Engineer: An asparagine stands out in this site, with the binder's framework and CDR2 gathered around it. It belongs to replication factor A protein 3 from Zoopagomycota, and the binder is a nanobody.

The target sequence is: MEKPTPRVNSGMLPQYTNTSVRLVGKVLQVQGTKAILEASDHGKVNIDLMPENNFGTQYVEVIGLVQDGRSIQEYSSCNLGDNFDLGNYNKLVELSQKYQGLFQ

The starting nanobody is: EVQLVESGGGLVQPGGSLRLSCTTSTSIFSKVAMGWYRQAPGKQRELVASINILGKTYYADSMKGRFTISRDNARNTVFLEMNNLTTEDTAVYYCNANEPINPDYYYDYWGQGTQVTVSS

How do they meet?

Analyst: That residue is target Asn18, numbering sequentially along each chain rather than by an antibody scheme. Binder Tyr37 hydrogen-bonds to it, while Leu47 and Ser50 rest against it. CDR2 also reaches target Gln67 and Gln73, and CDR3 crosses Leu65 and Ile63 before pairing its backbone with the target's N-terminal strand. These structures, and every verdict on whether binding rises, falls or holds, are computed rather than measured. Each mutant is compared with the template, meaning the best design so far.

Engineer: What happens with N98D and Y105K, both in CDR3?

Analyst: The calculation disfavors the pair. In the template, Asn98 hydrogen-bonds to target Ser20 and touches Leu65, while binder Tyr105 lies against target Glu2 and Pro4. The mutant puts a charge at both positions and has no reliable predicted pose, so either mutation could be responsible.

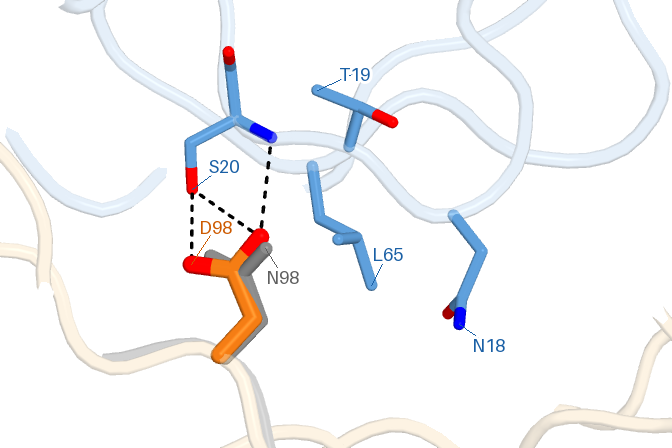
N98D is shown near target Asn18, Thr19, Ser20 and Leu65, with the old side chain gray, the new one orange and target residues blue. Only one of the repeated predictions is pictured each time, with dashes for its possible hydrogen bonds; the text follows the consensus of the predictions, so the two can differ.

Engineer: How about A33P in CDR1, with N52F and K56R in CDR2?

Analyst: This mutant is disfavored, and cannot be placed on the target with confidence. In the template, Ala33 touches target Leu65, Asn52 hydrogen-bonds to target Gln67, and Lys56 only grazes the surface. Proline may distort the backbone, but its effect is not separated from the others.

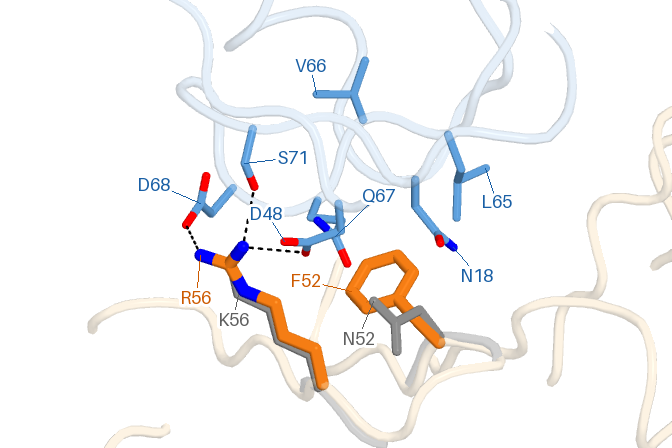
K56R and N52F are shown with target Asn18, Leu65, Gln67 and Asp68.

Engineer: And N52R with Y106F?

Analyst: Also disfavored, with no dependable pose. Arginine replaces the small amide that bonds to target Gln67 with a long, charged chain. In CDR3, phenylalanine removes the hydroxyl from a ring lying against target Lys3, Pro4, Thr5 and Ser20. The result cannot be assigned to either alone.

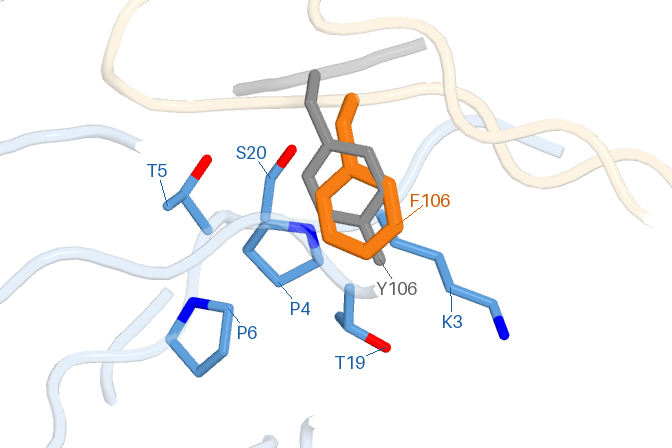
Y106F is shown beside target Lys3 through Pro6, Thr19 and Ser20.

Engineer: What does Y106S do by itself?

Analyst: The calculation disfavors it, and the binding arrangement becomes uncertain. Serine could in principle keep the backbone hydrogen bond to target Lys3, but it cannot span from the N-terminal strand to Ser20 as the ring does. Lost packing is the likely cost.

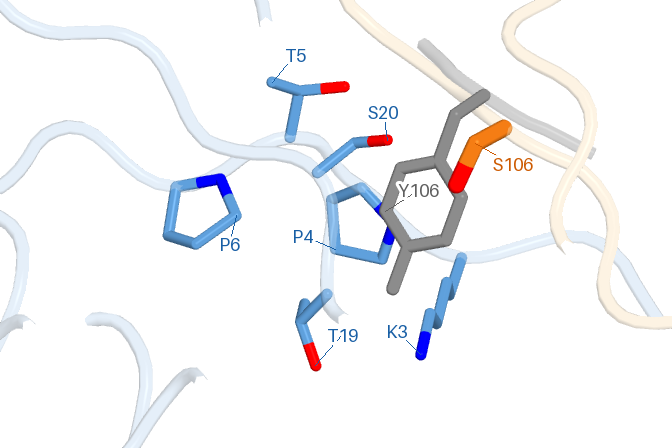
Y106S is shown among target Lys3, Pro4, Thr5 and Ser20.

Engineer: What about A33G with D108G?

Analyst: The double glycine mutant is disfavored and yields no trustworthy complex. It removes the methyl touching target Leu65 and the CDR3 carboxylate that forms a salt bridge with target Lys3. Glycine also loosens a backbone, which may matter where position 108 pairs with target Met1.

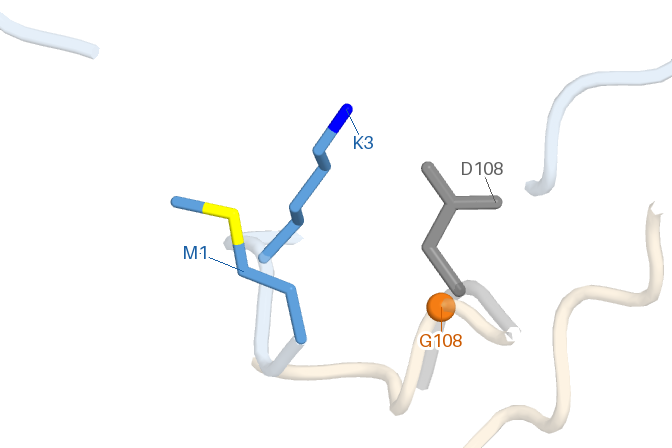
D108G, laid onto the template's pose, is shown with target Met1 and Lys3.

Engineer: How does Y58F in CDR2 fare?

Analyst: It is about neutral in the calculation, so the template stays. Tyr58 touches target Thr17 and Asp68, whereas phenylalanine keeps only Asp68. Elsewhere, binder Ser50 loses its packing against target Asn18, and binder Asn98 gains a hydrogen bond to that residue's backbone. The hydroxyl appears dispensable.

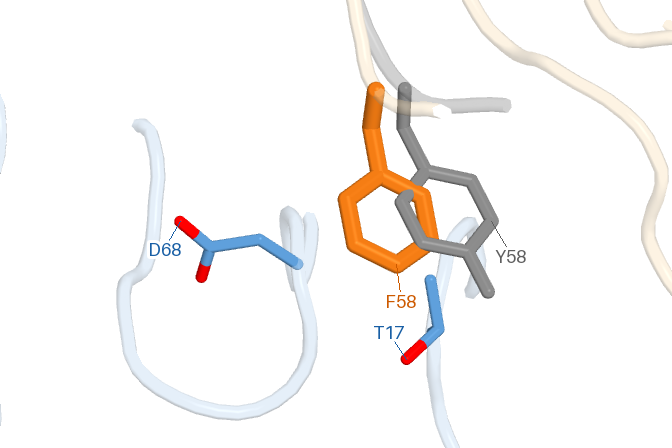
Y58F is shown with target Thr17 and Asp68.

Engineer: Suppose S50L, N96Q and Y105E come together?

Analyst: That combination is disfavored, and its placement is unresolved. Binder Ser50 touches target Asn18 and binder Asn96 lies just beside it, so larger side chains might crowd that spot. Glutamate at 105 would also bring a negative charge near target Glu2, where the template has an aromatic ring.

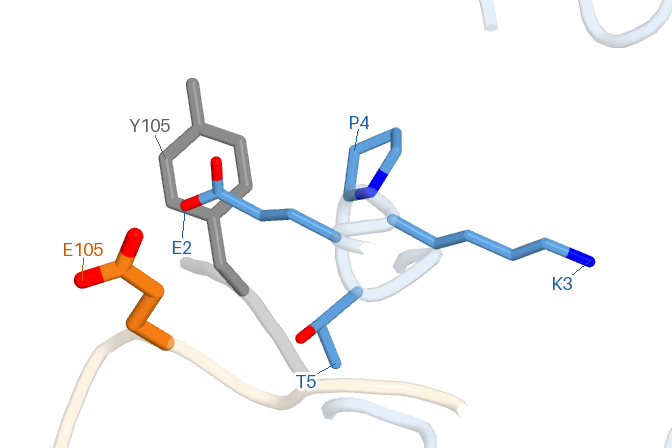
Y105E, overlaid on the template's pose, is shown along target Glu2 through Thr5.

Engineer: And L54D alone?

Analyst: The calculation disfavors it. Leu54 in CDR2 leans on target Gln73, and the aspartate mutant has no convincing pose. A short, charged side chain probably packs less well here, and nearby target Asp48 may repel it.

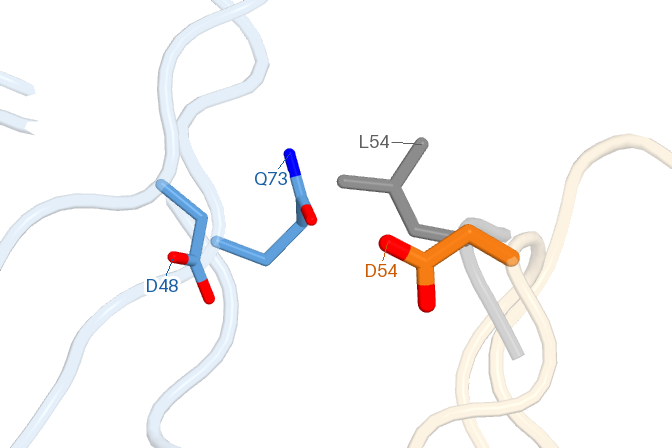
L54D is shown with target Asp48 and Gln73.

Engineer: What comes of N52D, L54F and D104E?

Analyst: They are disfavored as a group, leaving no reliable new contacts to read. The CDR2 mutations alter the partners of target Gln67 and Gln73. In CDR3, Asp104 pairs its backbone with target Thr5 and forms a salt bridge with Arg22; glutamate keeps the charge but holds it farther out.

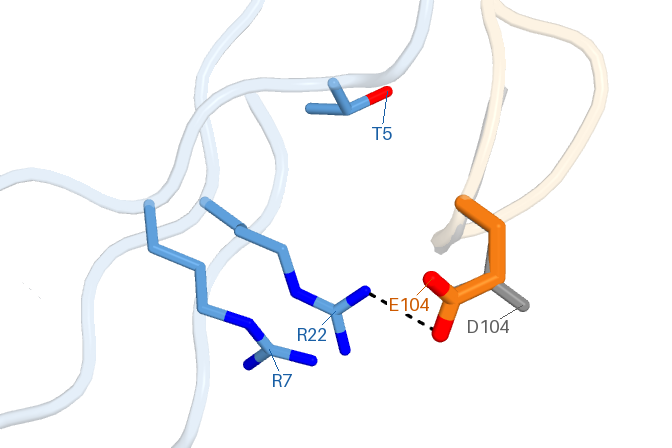
D104E is shown near target Thr5, Arg7 and Arg22.

Engineer: What about A33W, I53S and P103W, one in each CDR?

Analyst: This mutant is disfavored too, without a settled pose. The original residues touch target Leu65, Met50 and Ile63, respectively. The tryptophans may be too bulky for those hydrophobic contacts, while serine gives up nonpolar surface, but the individual effects are unknown.

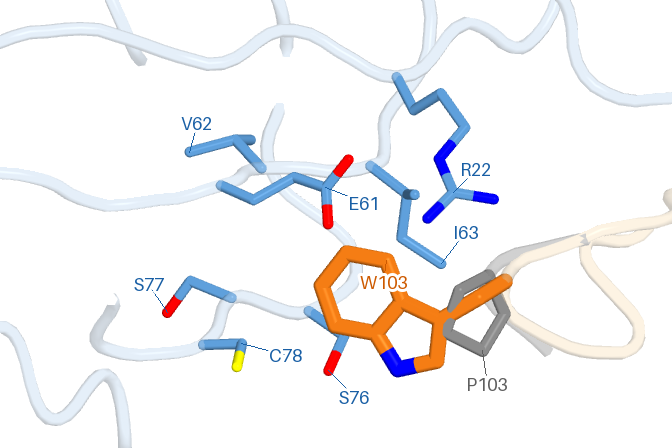
P103W is shown with target Arg22, Glu61, Ile63 and their neighbors.

Engineer: How does N98D do on its own?

Analyst: It is disfavored by the calculation even alone, and the docking is uncertain. Aspartate has nearly the shape of asparagine, but its side chain cannot donate a hydrogen bond. The spot between target Ser20 and the hydrophobic Leu65 probably suits a neutral group better.

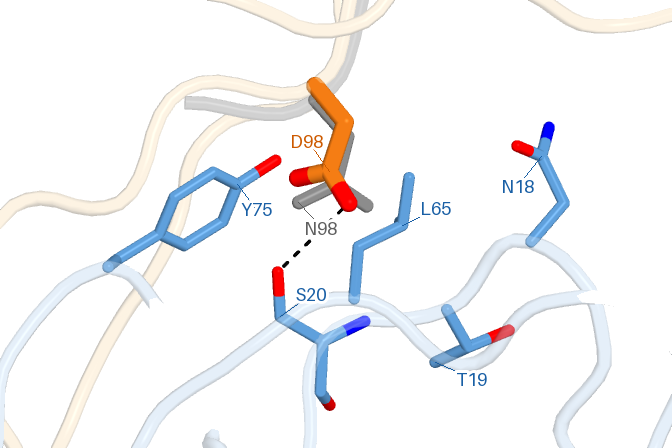
N98D is shown among target Asn18, Ser20, Leu65 and Tyr75.

Engineer: And D104T?

Analyst: The calculation disfavors threonine and finds no secure placement for the mutant. Backbone pairing with target Thr5 remains chemically possible, but the salt bridge to Arg22 does not. Either the lost charge or branching close to the backbone could hurt this template.

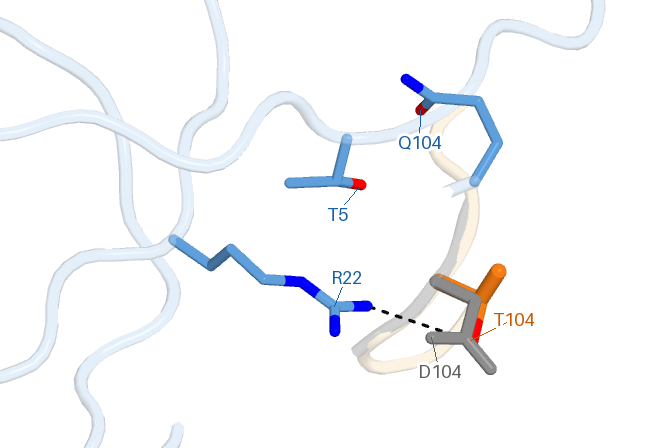
D104T is shown with the target's Thr5, Arg22 and Gln104.

Engineer: What does P100K do?

Analyst: It is disfavored, again with no credible pose. Pro100 sits against target Tyr75 and restricts the shape of CDR3. A flexible, charged lysine plausibly sacrifices both the compact packing and that rigidity.

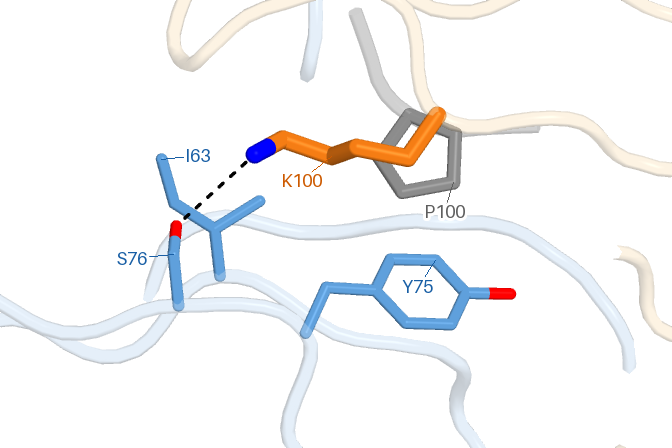
P100K is shown beside target Ile63, Tyr75 and Ser76.

Engineer: How about N52F with Y107Q?

Analyst: The calculation favors this mutant, and it becomes the template. Phe52 trades the hydrogen bond to target Gln67 for packing across Asn18, Leu65, Val66 and Gln67, a patch that seems to suit a broad ring. In CDR3, Tyr107 rests on target Glu2, whereas Gln107 touches Met1 and hydrogen-bonds to the backbone of Met1 and Glu2.

Binder Ser50 and Asn98 also gain hydrogen bonds to target Asn18, although binder Asp108 loses its backbone pairing with target Met1 and its packing on Lys3. Neither mutation earns sole credit, but the earlier result with A33P and K56R evidently does not rule out Phe52.

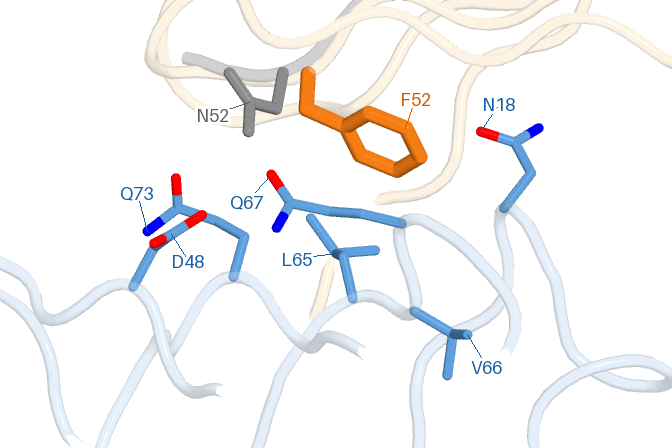
N52F is shown with target Asn18, Leu65, Val66 and Gln67.

Engineer: On that template, what do N98Q and Y105N do?

Analyst: They are disfavored. Gln98 keeps the hydrogen bonds to target Asn18 and Ser20 but loses packing on Thr19 and Leu65. Binder Asn105 gains a hydrogen bond to the backbone of target Lys3 while giving up the ring's packing on Lys3 and Pro4. Binder Pro100 also loses contact with target Leu65, and binder Asn96 its bond to target Asn18. The added polar contact apparently does not repay those losses.

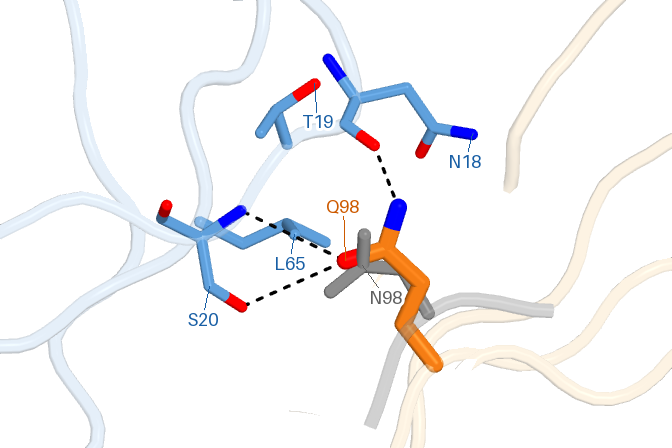
N98Q is shown with target Asn18, Thr19, Ser20 and Leu65.

Engineer: And N98T, P103R and Y106F together?

Analyst: This set is favored by the calculation, and all three join the template. Thr98 drops the bonds to target Ser20 but still bonds to the Asn18 backbone and touches Leu65. Binder Arg103 keeps proline's contact with target Ile63 and adds a salt bridge to Glu61, although it comes close to the positive Arg22.

Binder Phe106 retains the backbone pairing with target Lys3 and most of tyrosine's packing, losing Pro6. The new salt bridge is a plausible source of the gain, but no mutant isolates it.

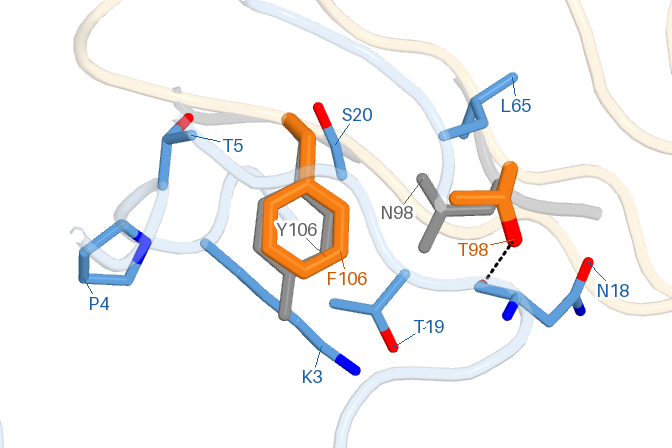
Y106F and N98T are shown with target Lys3 through Thr5, Asn18 through Ser20, and Leu65.

Engineer: What happens with F52V?

Analyst: The calculation strongly disfavors it, and no reliable pose remains. Valine is hydrophobic but much shorter than the ring that covers target Asn18 and Leu65 through Gln67. This single mutation suggests that the template depends on phenylalanine's reach and flat surface.

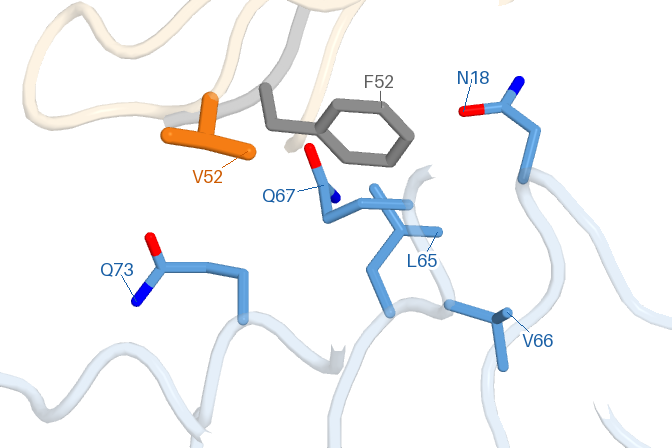
F52V is shown with target Asn18, Leu65 through Gln67, and Gln73.

Engineer: How does Q107D fare?

Analyst: It is disfavored. Gln107 touches target Met1 in this template, while aspartate shifts to Glu2, touching it and bonding to its backbone. Binder Arg103 also loses a backbone hydrogen bond to target Thr5. Placing an acid beside a glutamate may be the cost, though the contacts do not settle it.

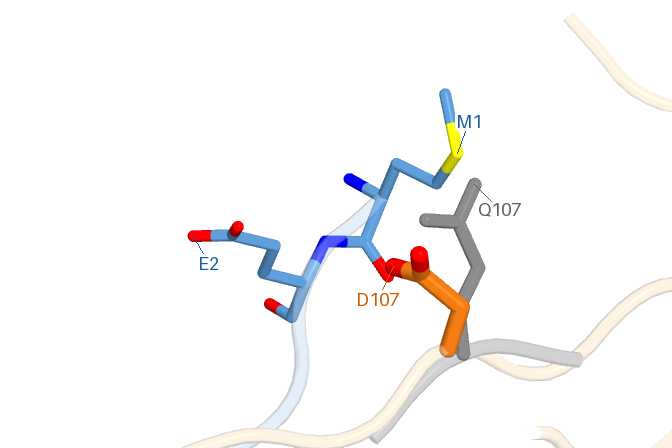
Q107D is shown with target Met1 and Glu2.

Engineer: And D108L?

Analyst: Leucine is favored by the calculation and is carried forward. It gives up the salt bridge to target Lys3 but packs against that residue and restores backbone pairing with Met1. Lysine has a long nonpolar stem, which may explain why leucine suits it. Elsewhere, binder Ala33 regains target Leu65 and binder Arg103 packs against target Arg22, while binder Asp104 loses its salt bridge to that arginine.

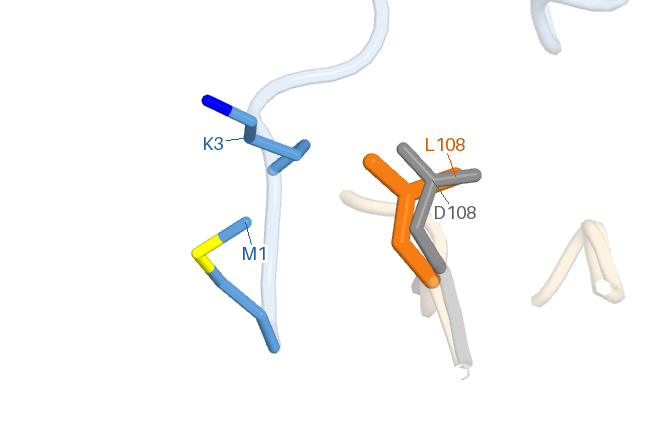
D108L is shown with target Met1 and Lys3.

Engineer: Which design comes out best overall?

Analyst: The one carrying N52F, N98T, P103R, Y106F, Y107Q and D108L. The calculation favors it by a wide margin over the start, and its interface is predicted with confidence.

Its sequence is: EVQLVESGGGLVQPGGSLRLSCTTSTSIFSKVAMGWYRQAPGKQRELVASIFILGKTYYADSMKGRFTISRDNARNTVFLEMNNLTTEDTAVYYCNATEPINRDYFQLYWGQGTQVTVSS

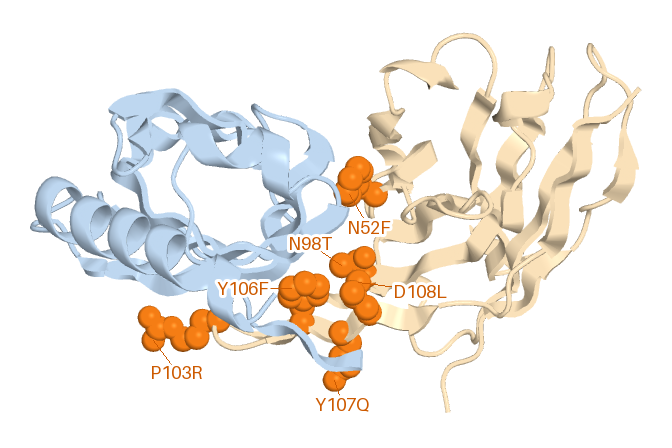
The final complex is shown with the target pale blue, the binder pale orange and the side chains that differ from the start as orange spheres.

Engineer: So what does this target want from a binder?

Analyst: The predictions favor a CDR3 that pairs its backbone with target Met1, Lys3 and Thr5, through binder positions 108, 106 and 104. Along that stretch, the preferred design has aspartate at 104, aromatic rings at 105 and 106, neutral glutamine at 107 and leucine at 108. Just before it, Pro100 rests on target Tyr75 and Arg103 reaches target Glu61.

Around target Asn18 and Leu65, they favor a broad ring at binder position 52 and a compact, neutral polar residue at 98. Binder Tyr37, Ser50 and Asn96 supply hydrogen bonds to that asparagine, while Ala33, Ile53 and Leu54 provide nonpolar packing nearby. Several of these preferences come from combined mutations, so they are best read as a set.

The clearest things to avoid, according to the single-mutation predictions, are shrinking the rings at 52 or 106, putting aspartate at 54, 98 or 107, and placing lysine at 100 or threonine at 104. A salt bridge need not be kept at all costs: beside target Lys3, the calculation prefers nonpolar packing with the backbones paired.